Interviewer: The target is the small subunit of exodeoxyribonuclease 7 from Cyanophyceae, possibly only one domain of it. In bacteria this subunit partners a large subunit in an enzyme that degrades single-stranded DNA. Target sequence: MSDSTRTSRRKSASVPNQEAWNYEVTVAKVEAIVNKIESGEMELASVFDEFNAAIEYLRQCENFLAQKRQQMNLVIHTLAEETESF
The binder is a 91-residue minibinder. Starting sequence: SAKIKSKIEQIKELGKTFKSLLKVPDSKELEELVEEIEESLKELEKSLEEEEEEEEEEENEEIRRQIQYIKKLAIKLAKKVLKFKLKSINQ

Computed backbone of the complex, before any changes:
């Protein structure tokens, strides 16, 4: 009766497993893939598939870190007071 | 058979993928692994072409051993590359 409205549009849409991307979760997924590959009994095609999946996760992590480095550089620019342009 | 040709095609794509992904690390150990995988893929490809006459791939122990060897090398390479990249992003 009353709780049907809770799941209408506000909550159920925002809570699924596919929420916003998360760095630590993605690293954990890569680590799980490494462990799975190390376990040894995978078919060759499966090793290939898992490797490619892990590489994609790592690209996402690298992009995230690059973005955070850019944000940090903006904070530090006042320290360097850099005005050199080319 | 078509099944064997599909496996050859998958193995060729695996080799290309590993080669393209190893551009970044200038590691002699990784380069040697890539070269050994490429050589092993070439040997498997030759063996599969010779056995395509009428044998199923699972009956041929030599082909099975070659696949297992390539799998072992691929696992080793994947592990080293992924652990290297994980270390570089985790610091």
């Amino acid at each position: 009766m009353s709780d049907s409205t809770r799941t209408s549009r506000r909550k159920s849409a925002s809570v699924p497993n596919q929420e916003a991307w998360n760095y630590e979760v993605t690293v954990a997924k890569v680590e799980a893939i490494v462990n799975k590959i190390e376990s040894g009994e995978m078919e060759l095609a499966s090793v290939f598939d898992e490797f490619n999946a892990a590489i994609e996760y790592l690209r996402q992590c690298e992009n995230f870190l690059a973005q955070k480095r850019q944000q940090m550089n903006l904070v530090i620019h006042t320290l360097a007071e850099e005005t050199e342009s080319f | 058979s078509a099944k064997i040709k599909s496996k050859i095609e998958q193995i060729k794509e695996l080799g290309k993928t590993f080669k393209s992904l190893l551009k970044v690390p200038d590691s002699k150990e990784l380069e040697e692994l890539v070269e050994e995988i490429e050589e092993s893929l070439k040997e498997l490809e030759k063996s599969l072409e010779e056995e395509e006459e009428e044998e199923e791939e699972e009956e041929n122990e030599e082909i099975r051993r070659q696949i297992q060897y390539i799998k072992k090398l691929a696992i080793k390479l994947a592990k080293k590359v992924l652990k290297f990249k994980l270390k570089s992003i985790n610091q």
What does the target's site look like?

Designer: It is a helical surface, and mostly greasy. Target residues V27, V30, V34, I37, L44, V47, F48, F51, I55, L58 and L65 supply much of it, with Y23 at one end. Acidic E31, E38 and E62 add negative charge.

Interviewer: How solid are the outcomes we discuss?

Designer: Whether each change helps or hurts binding is a computed call, as are the structures; no experiment has checked either.

Interviewer: The first round is A74G+L77F, both in the binder's helix 3. Should this variant bind the target worse than the working design?

Designer: The starting design has no dependable predicted placement on the target, so neither A74 nor L77 has a contact to describe. The prediction is yes, worse, and the working design stays as it is. G74 and F77 gain no reliable contacts either. Glycine tends to loosen a helix, which may contribute, but the pair can't be separated.

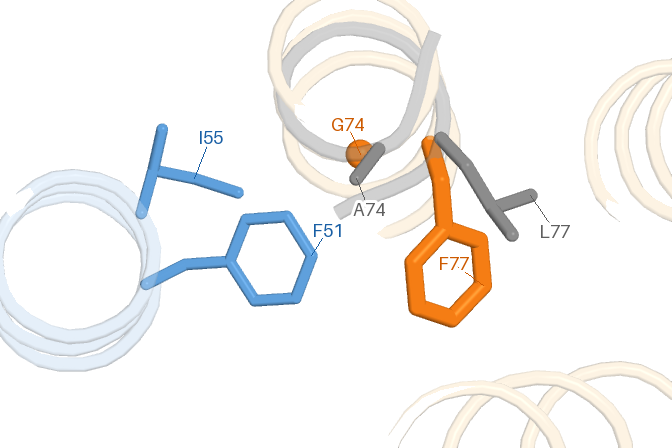
A74G+L77F, with the old side chains in gray, the new ones in orange and target residues F51 and I55 in blue. The close-ups each come from a single predicted structure, whose polar contacts are dashed; the description keeps to bonds found in a majority of the models.

Interviewer: T17N in helix 1 comes together with L86F in helix 3. Would T17N+L86F tighten or loosen the grip on the target?

Designer: T17 and L86 also start without a trustworthy placement. The variant is predicted to loosen the grip, so both changes are dropped. N17 and F86 still have no dependable contacts, and nothing in the model explains the drop.

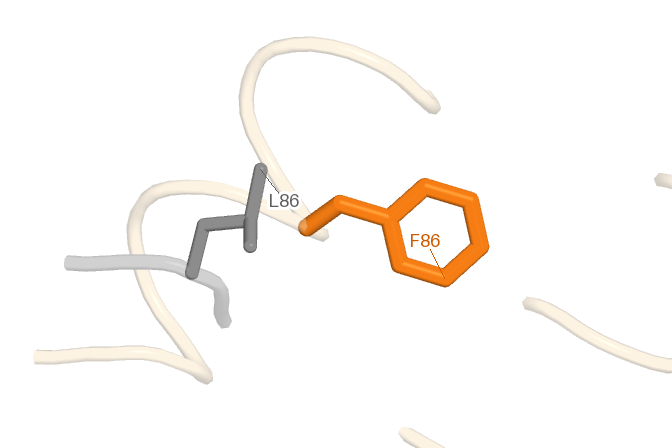
L86F, with no target residue close enough to be drawn.

Interviewer: Now I89L, near the end of helix 3. Is this variant a stronger binder?

Designer: I89 has no reliable contact beforehand. Yes, it is predicted to be stronger, and L89 is carried forward. The model now settles on one arrangement, with L89 against the target's L58, C61, E62 and L65. Isoleucine and leucine are equally greasy and differ only in shape, so the likely reason is that leucine's shape suits this patch better.

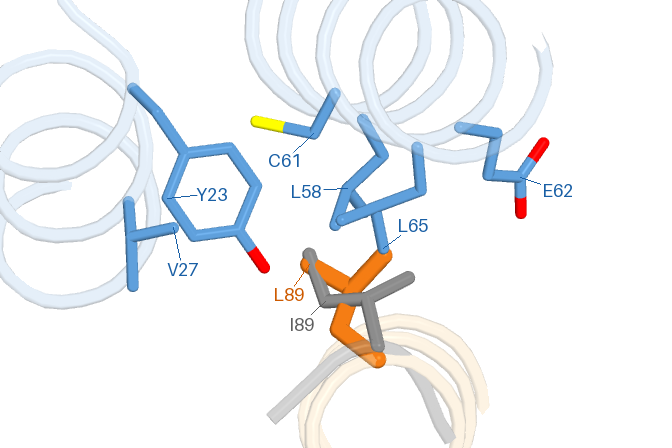
I89L beside target residues Y23, V27, L58, C61, E62 and L65.

Interviewer: L82R puts a charged residue in helix 3. Should it bind worse than the working design?

Designer: L82 sits among the target's V34, F51, A54 and I55, all nonpolar. Yes, it is predicted to be far worse, and L82 stays. The dependable placement disappears, so R82 has no contacts to report. A positive charge probably pays too much to be buried among greasy side chains.

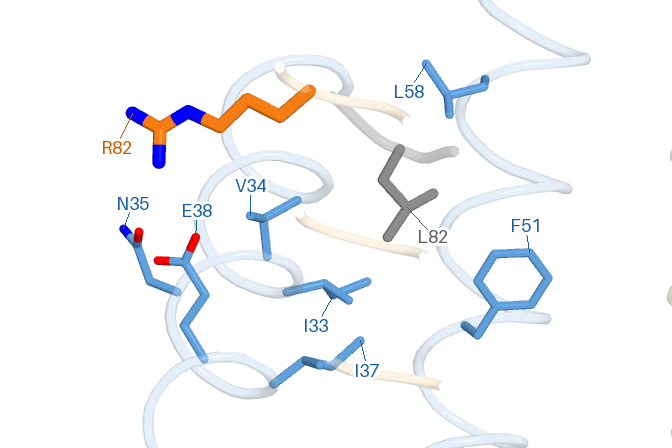
L82R near target residues I33, V34, N35, I37, E38, F51 and L58.

Interviewer: I75L+A78D is also in helix 3. Would it tighten or loosen the grip?

Designer: I75 touches the target's I37 and V47, while A78 touches I37 and F51. The pair is predicted to loosen the grip severely, and the working design keeps I75 and A78. Neither new residue has a reliable contact. The negative charge of D78 in a greasy area is a plausible culprit, but this round can't clear L75.

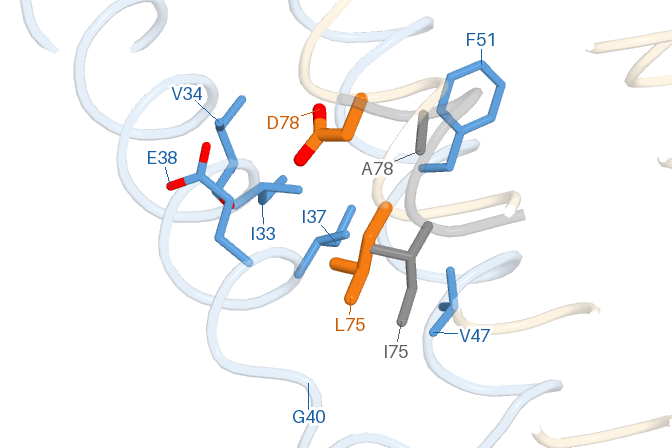
I75L+A78D near target residues I33, V34, I37, E38, G40, V47 and F51.

Interviewer: F18H in helix 1 is paired with L89F in helix 3. Is the F18H+L89F variant a stronger binder?

Designer: F18 lies against the target's F48 and F51, and L89 still covers L58, C61, E62 and L65. No, it is predicted to be weaker, and neither change is kept. The model loses its settled arrangement. Histidine is more polar than phenylalanine, and F89 is bulkier than leucine; either could hurt, and the round doesn't say which does.

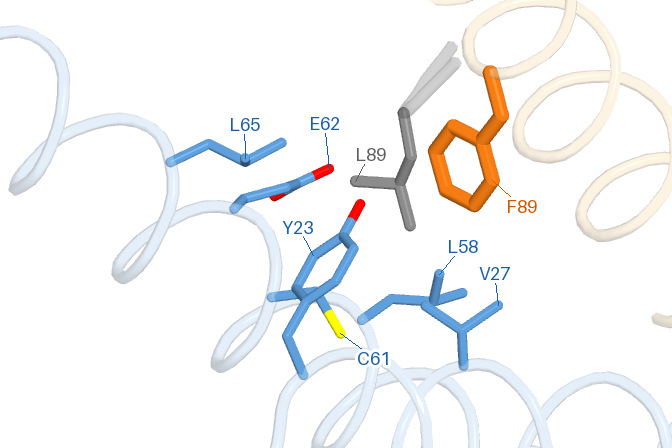
L89F near target residues Y23, V27, L58, C61, E62 and L65.

Interviewer: K83D reverses a charge in helix 3. Should it bind the target worse than the working design?

Designer: K83 rests against the target's V34 and forms a salt bridge with its E38. The prediction is yes, worse, so K83 remains. D83 has no dependable contact. The likely reason is charge: aspartate can't replace that salt bridge and would be repelled by E38.

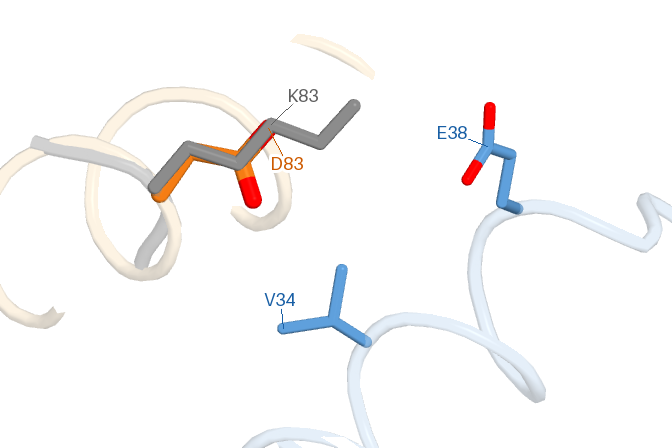
K83D beside target residues V34 and E38.

Interviewer: Q10I in helix 1 joins K79S in helix 3. Would Q10I+K79S tighten or loosen the grip?

Designer: Q10 has no lasting contact with the target, while K79 lies along E38. Together the changes are predicted to tighten the grip, and both enter the working design. I10 now meets the target's A45, and S79 hydrogen-bonds to E38 while staying in contact with it. Elsewhere, the binder's L21 reaches F51 and its K85 reaches I55. A greasy residue facing A45 is a sensible gain, but the two changes share the credit.

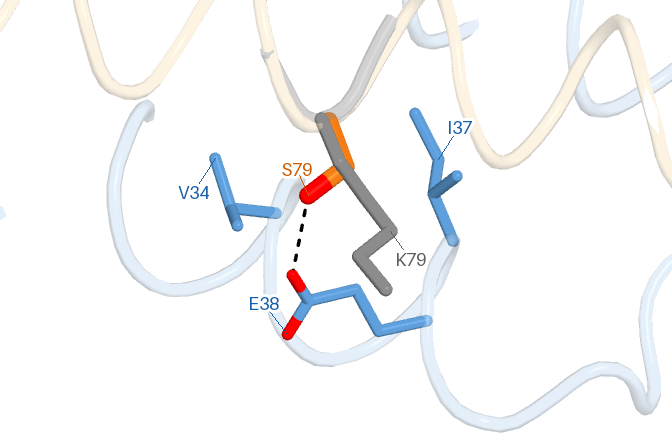
K79S near target residues V34, I37 and E38.

Interviewer: Two helix 1 residues change in L14I+F18V. Is this variant a stronger binder?

Designer: L14 touches the target's F48, and F18 touches F51. Yes, it is predicted to be stronger, and I14 and V18 are carried forward. I14 keeps the F48 contact, but V18 has no steady one. On contacts alone the gain is unexplained, and the credit can't be divided. It does suggest that an aromatic ring at position 18 isn't essential.

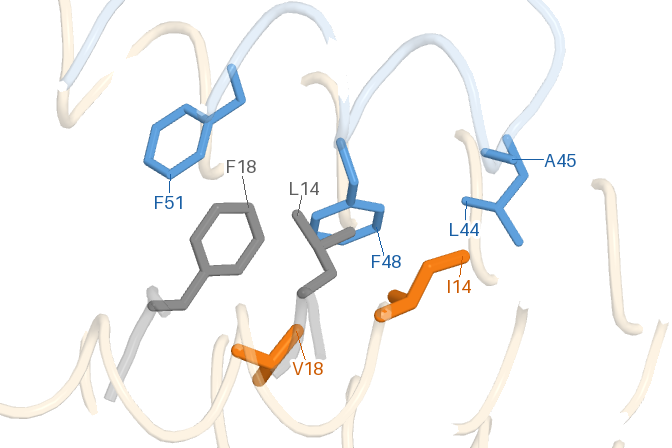
L14I+F18V near target residues L44, A45, F48 and F51.

Interviewer: Position 82 again, this time L82G. Should it bind worse than the working design?

Designer: L82 still fills the space beside the target's V34, F51, A54 and I55. Yes, it is predicted to be far worse, and L82 is kept. The model no longer finds a dependable arrangement. Glycine has no side chain to cover those greasy residues, which probably accounts for much of the loss.

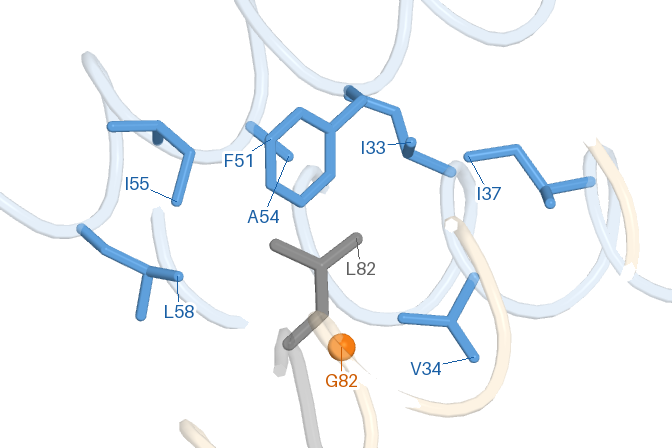
L82G near target residues I33, V34, I37, F51, A54, I55 and L58.

Interviewer: L21Q swaps a greasy residue for a polar one in helix 1. Would it tighten or loosen the grip?

Designer: In the current working design, L21 has no steady contact with the target. Neither, according to the prediction: binding stays about the same, and L21 is retained. Q21 touches the target's I55, and the binder's V18 picks up F51. These small additions don't seem to amount to a gain, perhaps because glutamine is a poor match for a greasy neighbor.

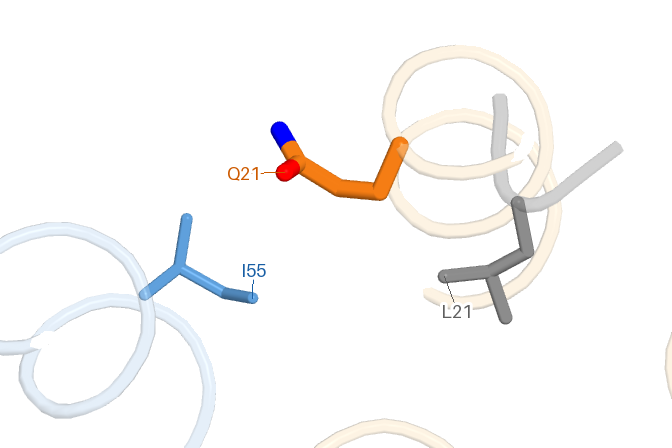
L21Q beside target residue I55.

Interviewer: A78M enlarges a small residue in helix 3. Is it a stronger binder?

Designer: A78 makes modest contact with the target's I37 and F51. Yes, the variant is predicted to be stronger, and M78 joins the working design. M78 reaches V47, F48 and F51, though it gives up I37. The likely reason is size: a longer nonpolar side chain covers more of this greasy surface. As the only change in the round, it earns the predicted gain.

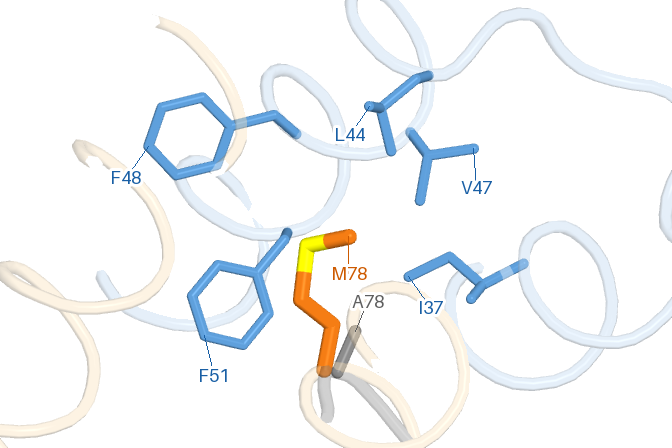
A78M near target residues I37, L44, V47, F48 and F51.

Interviewer: K71L places a greasy residue near the start of helix 3. Should it bind worse than the working design?

Designer: K71 lies against the target's L44. The prediction is yes, far worse, so K71 stays. L71 comes with no reliable placement at all. That is surprising, since leucine should be comfortable beside another leucine, and the contacts offer no explanation.

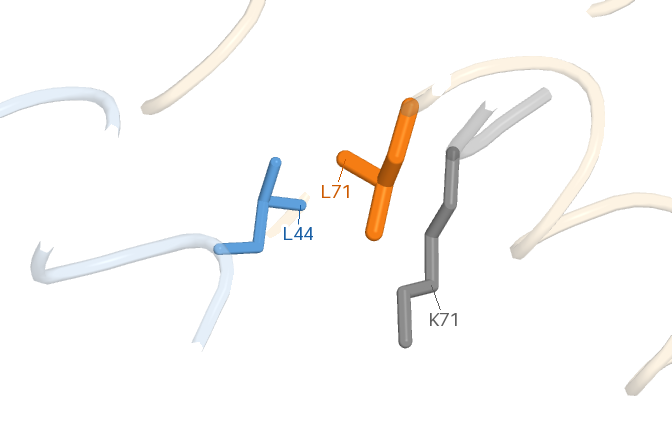
K71L beside target residue L44.

Interviewer: L86V+L89R changes two neighbors on helix 3. Would it tighten or loosen the grip?

Designer: L86 covers the target's V30, E31 and L58, and L89 covers L58, C61, E62 and L65. The pair is predicted to loosen the grip severely, and both leucines are kept. V86 holds only V30. R89 swings to Y23 and V27, with a hydrogen bond to Y23, but leaves its old patch. The binder's K85 also loses its salt bridge with E62. Lost greasy coverage is the likely cause, though the round doesn't show which change costs more.

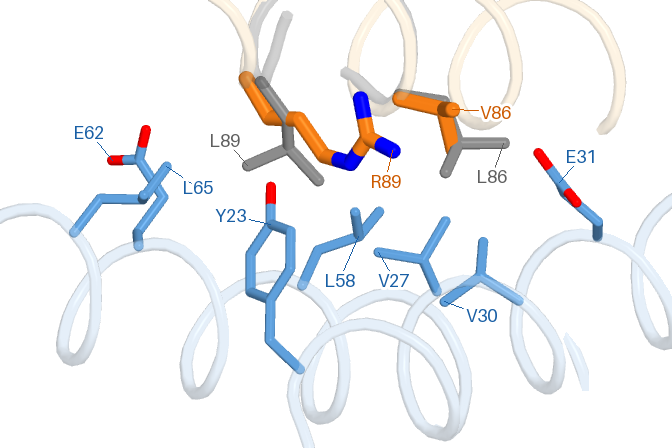
L86V+L89R near target residues Y23, V27, V30, E31, L58, E62 and L65.

Interviewer: K7D reverses a charge near the start of helix 1. Is this variant a stronger binder?

Designer: K7 only grazes the target's L44. Yes, it is predicted to be stronger, and D7 is carried forward. D7 makes firmer contact with L44, but an acid gains little from a greasy neighbor, so the contact doesn't really explain the improvement.

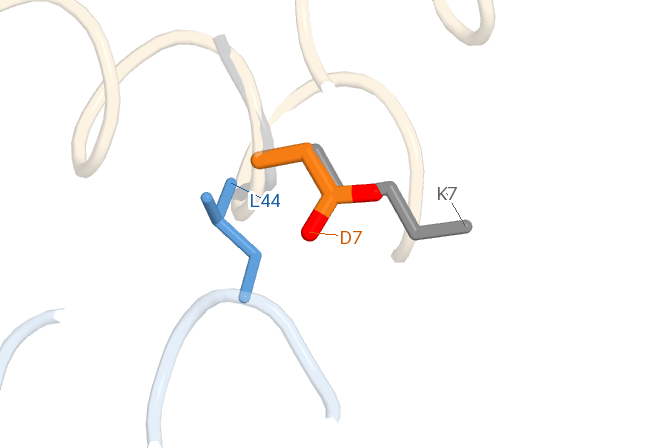
K7D beside target residue L44.

Interviewer: L82R returns, now in the updated working design. Should it bind worse?

Designer: L82 has the same neighbors as before: V34, F51, A54 and I55. Yes, it is again predicted to be far worse, and L82 stays. The settled placement vanishes once more. The changes made since the earlier attempt don't make a charge acceptable here.

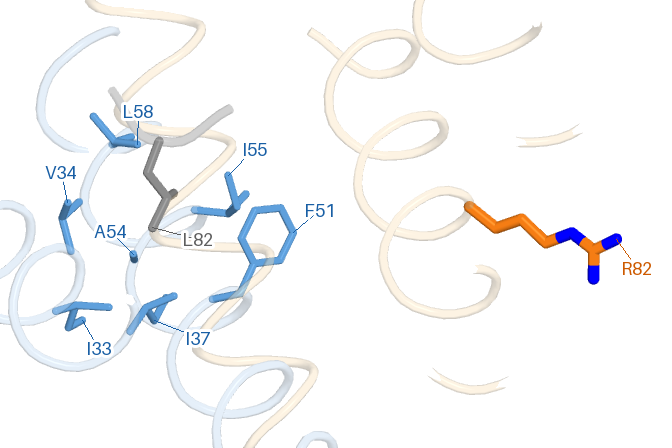
L82R near target residues I33, V34, I37, F51, A54, I55 and L58.

Interviewer: That was the last round. Which design comes out on top?

Designer: The one carrying K7D, Q10I, L14I, F18V, A78M, K79S and I89L. It is predicted to bind far better than the start, with a confidently modelled interface. Final sequence: SAKIKSDIEIIKEIGKTVKSLLKVPDSKELEELVEEIEESLKELEKSLEEEEEEEEEEENEEIRRQIQYIKKLAIKLMSKVLKFKLKSLNQ

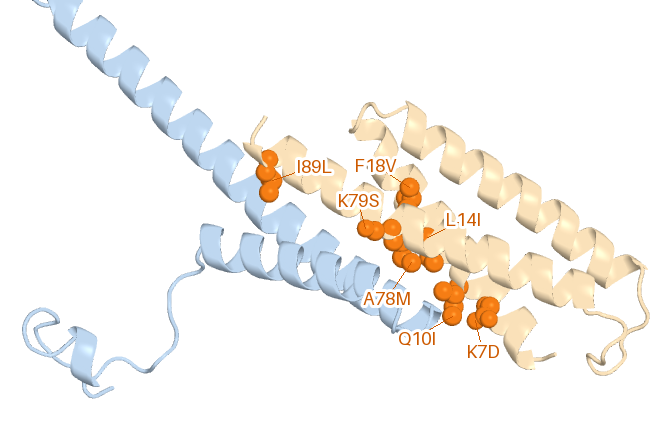
The whole final complex, with the target in pale blue, the binder in pale orange and the side chains that differ from the start as orange spheres.

Interviewer: So what does this target want from a binder?

Designer: The predictions favor a greasy stripe along helix 3. L82 is its clearest anchor: arginine and glycine both fail there, so it needs a sizeable nonpolar side chain. At 89, leucine beats isoleucine, while phenylalanine and arginine appear only in losing pairs. L86 covers V30, E31 and L58 and is best left alone, though its replacements were never tested singly. Position 78 rewards methionine's reach toward V47, F48 and F51.

Interviewer: And around that stripe?

Designer: Positive charge facing the target's acids. K83 pairs with E38, and aspartate there is predicted to hurt. K85 pairs with E62 in the final model, though it was never changed itself. S79 offers E38 a hydrogen bond instead. On helix 1, I10, I11 and I14 give nonpolar cover around L44, A45 and F48, while position 21 tolerates glutamine without gaining from it.

Interviewer: What should a designer avoid?

Designer: Charge or an empty space at 82, and negative charge at 83. Aspartate at 78 is suspect too, but was tried only alongside I75L. Keep K71 as well, even though its contact with L44 doesn't show why leucine fails. Negative charge isn't bad everywhere, since D7 is predicted to help at the edge. What matters is what each residue faces.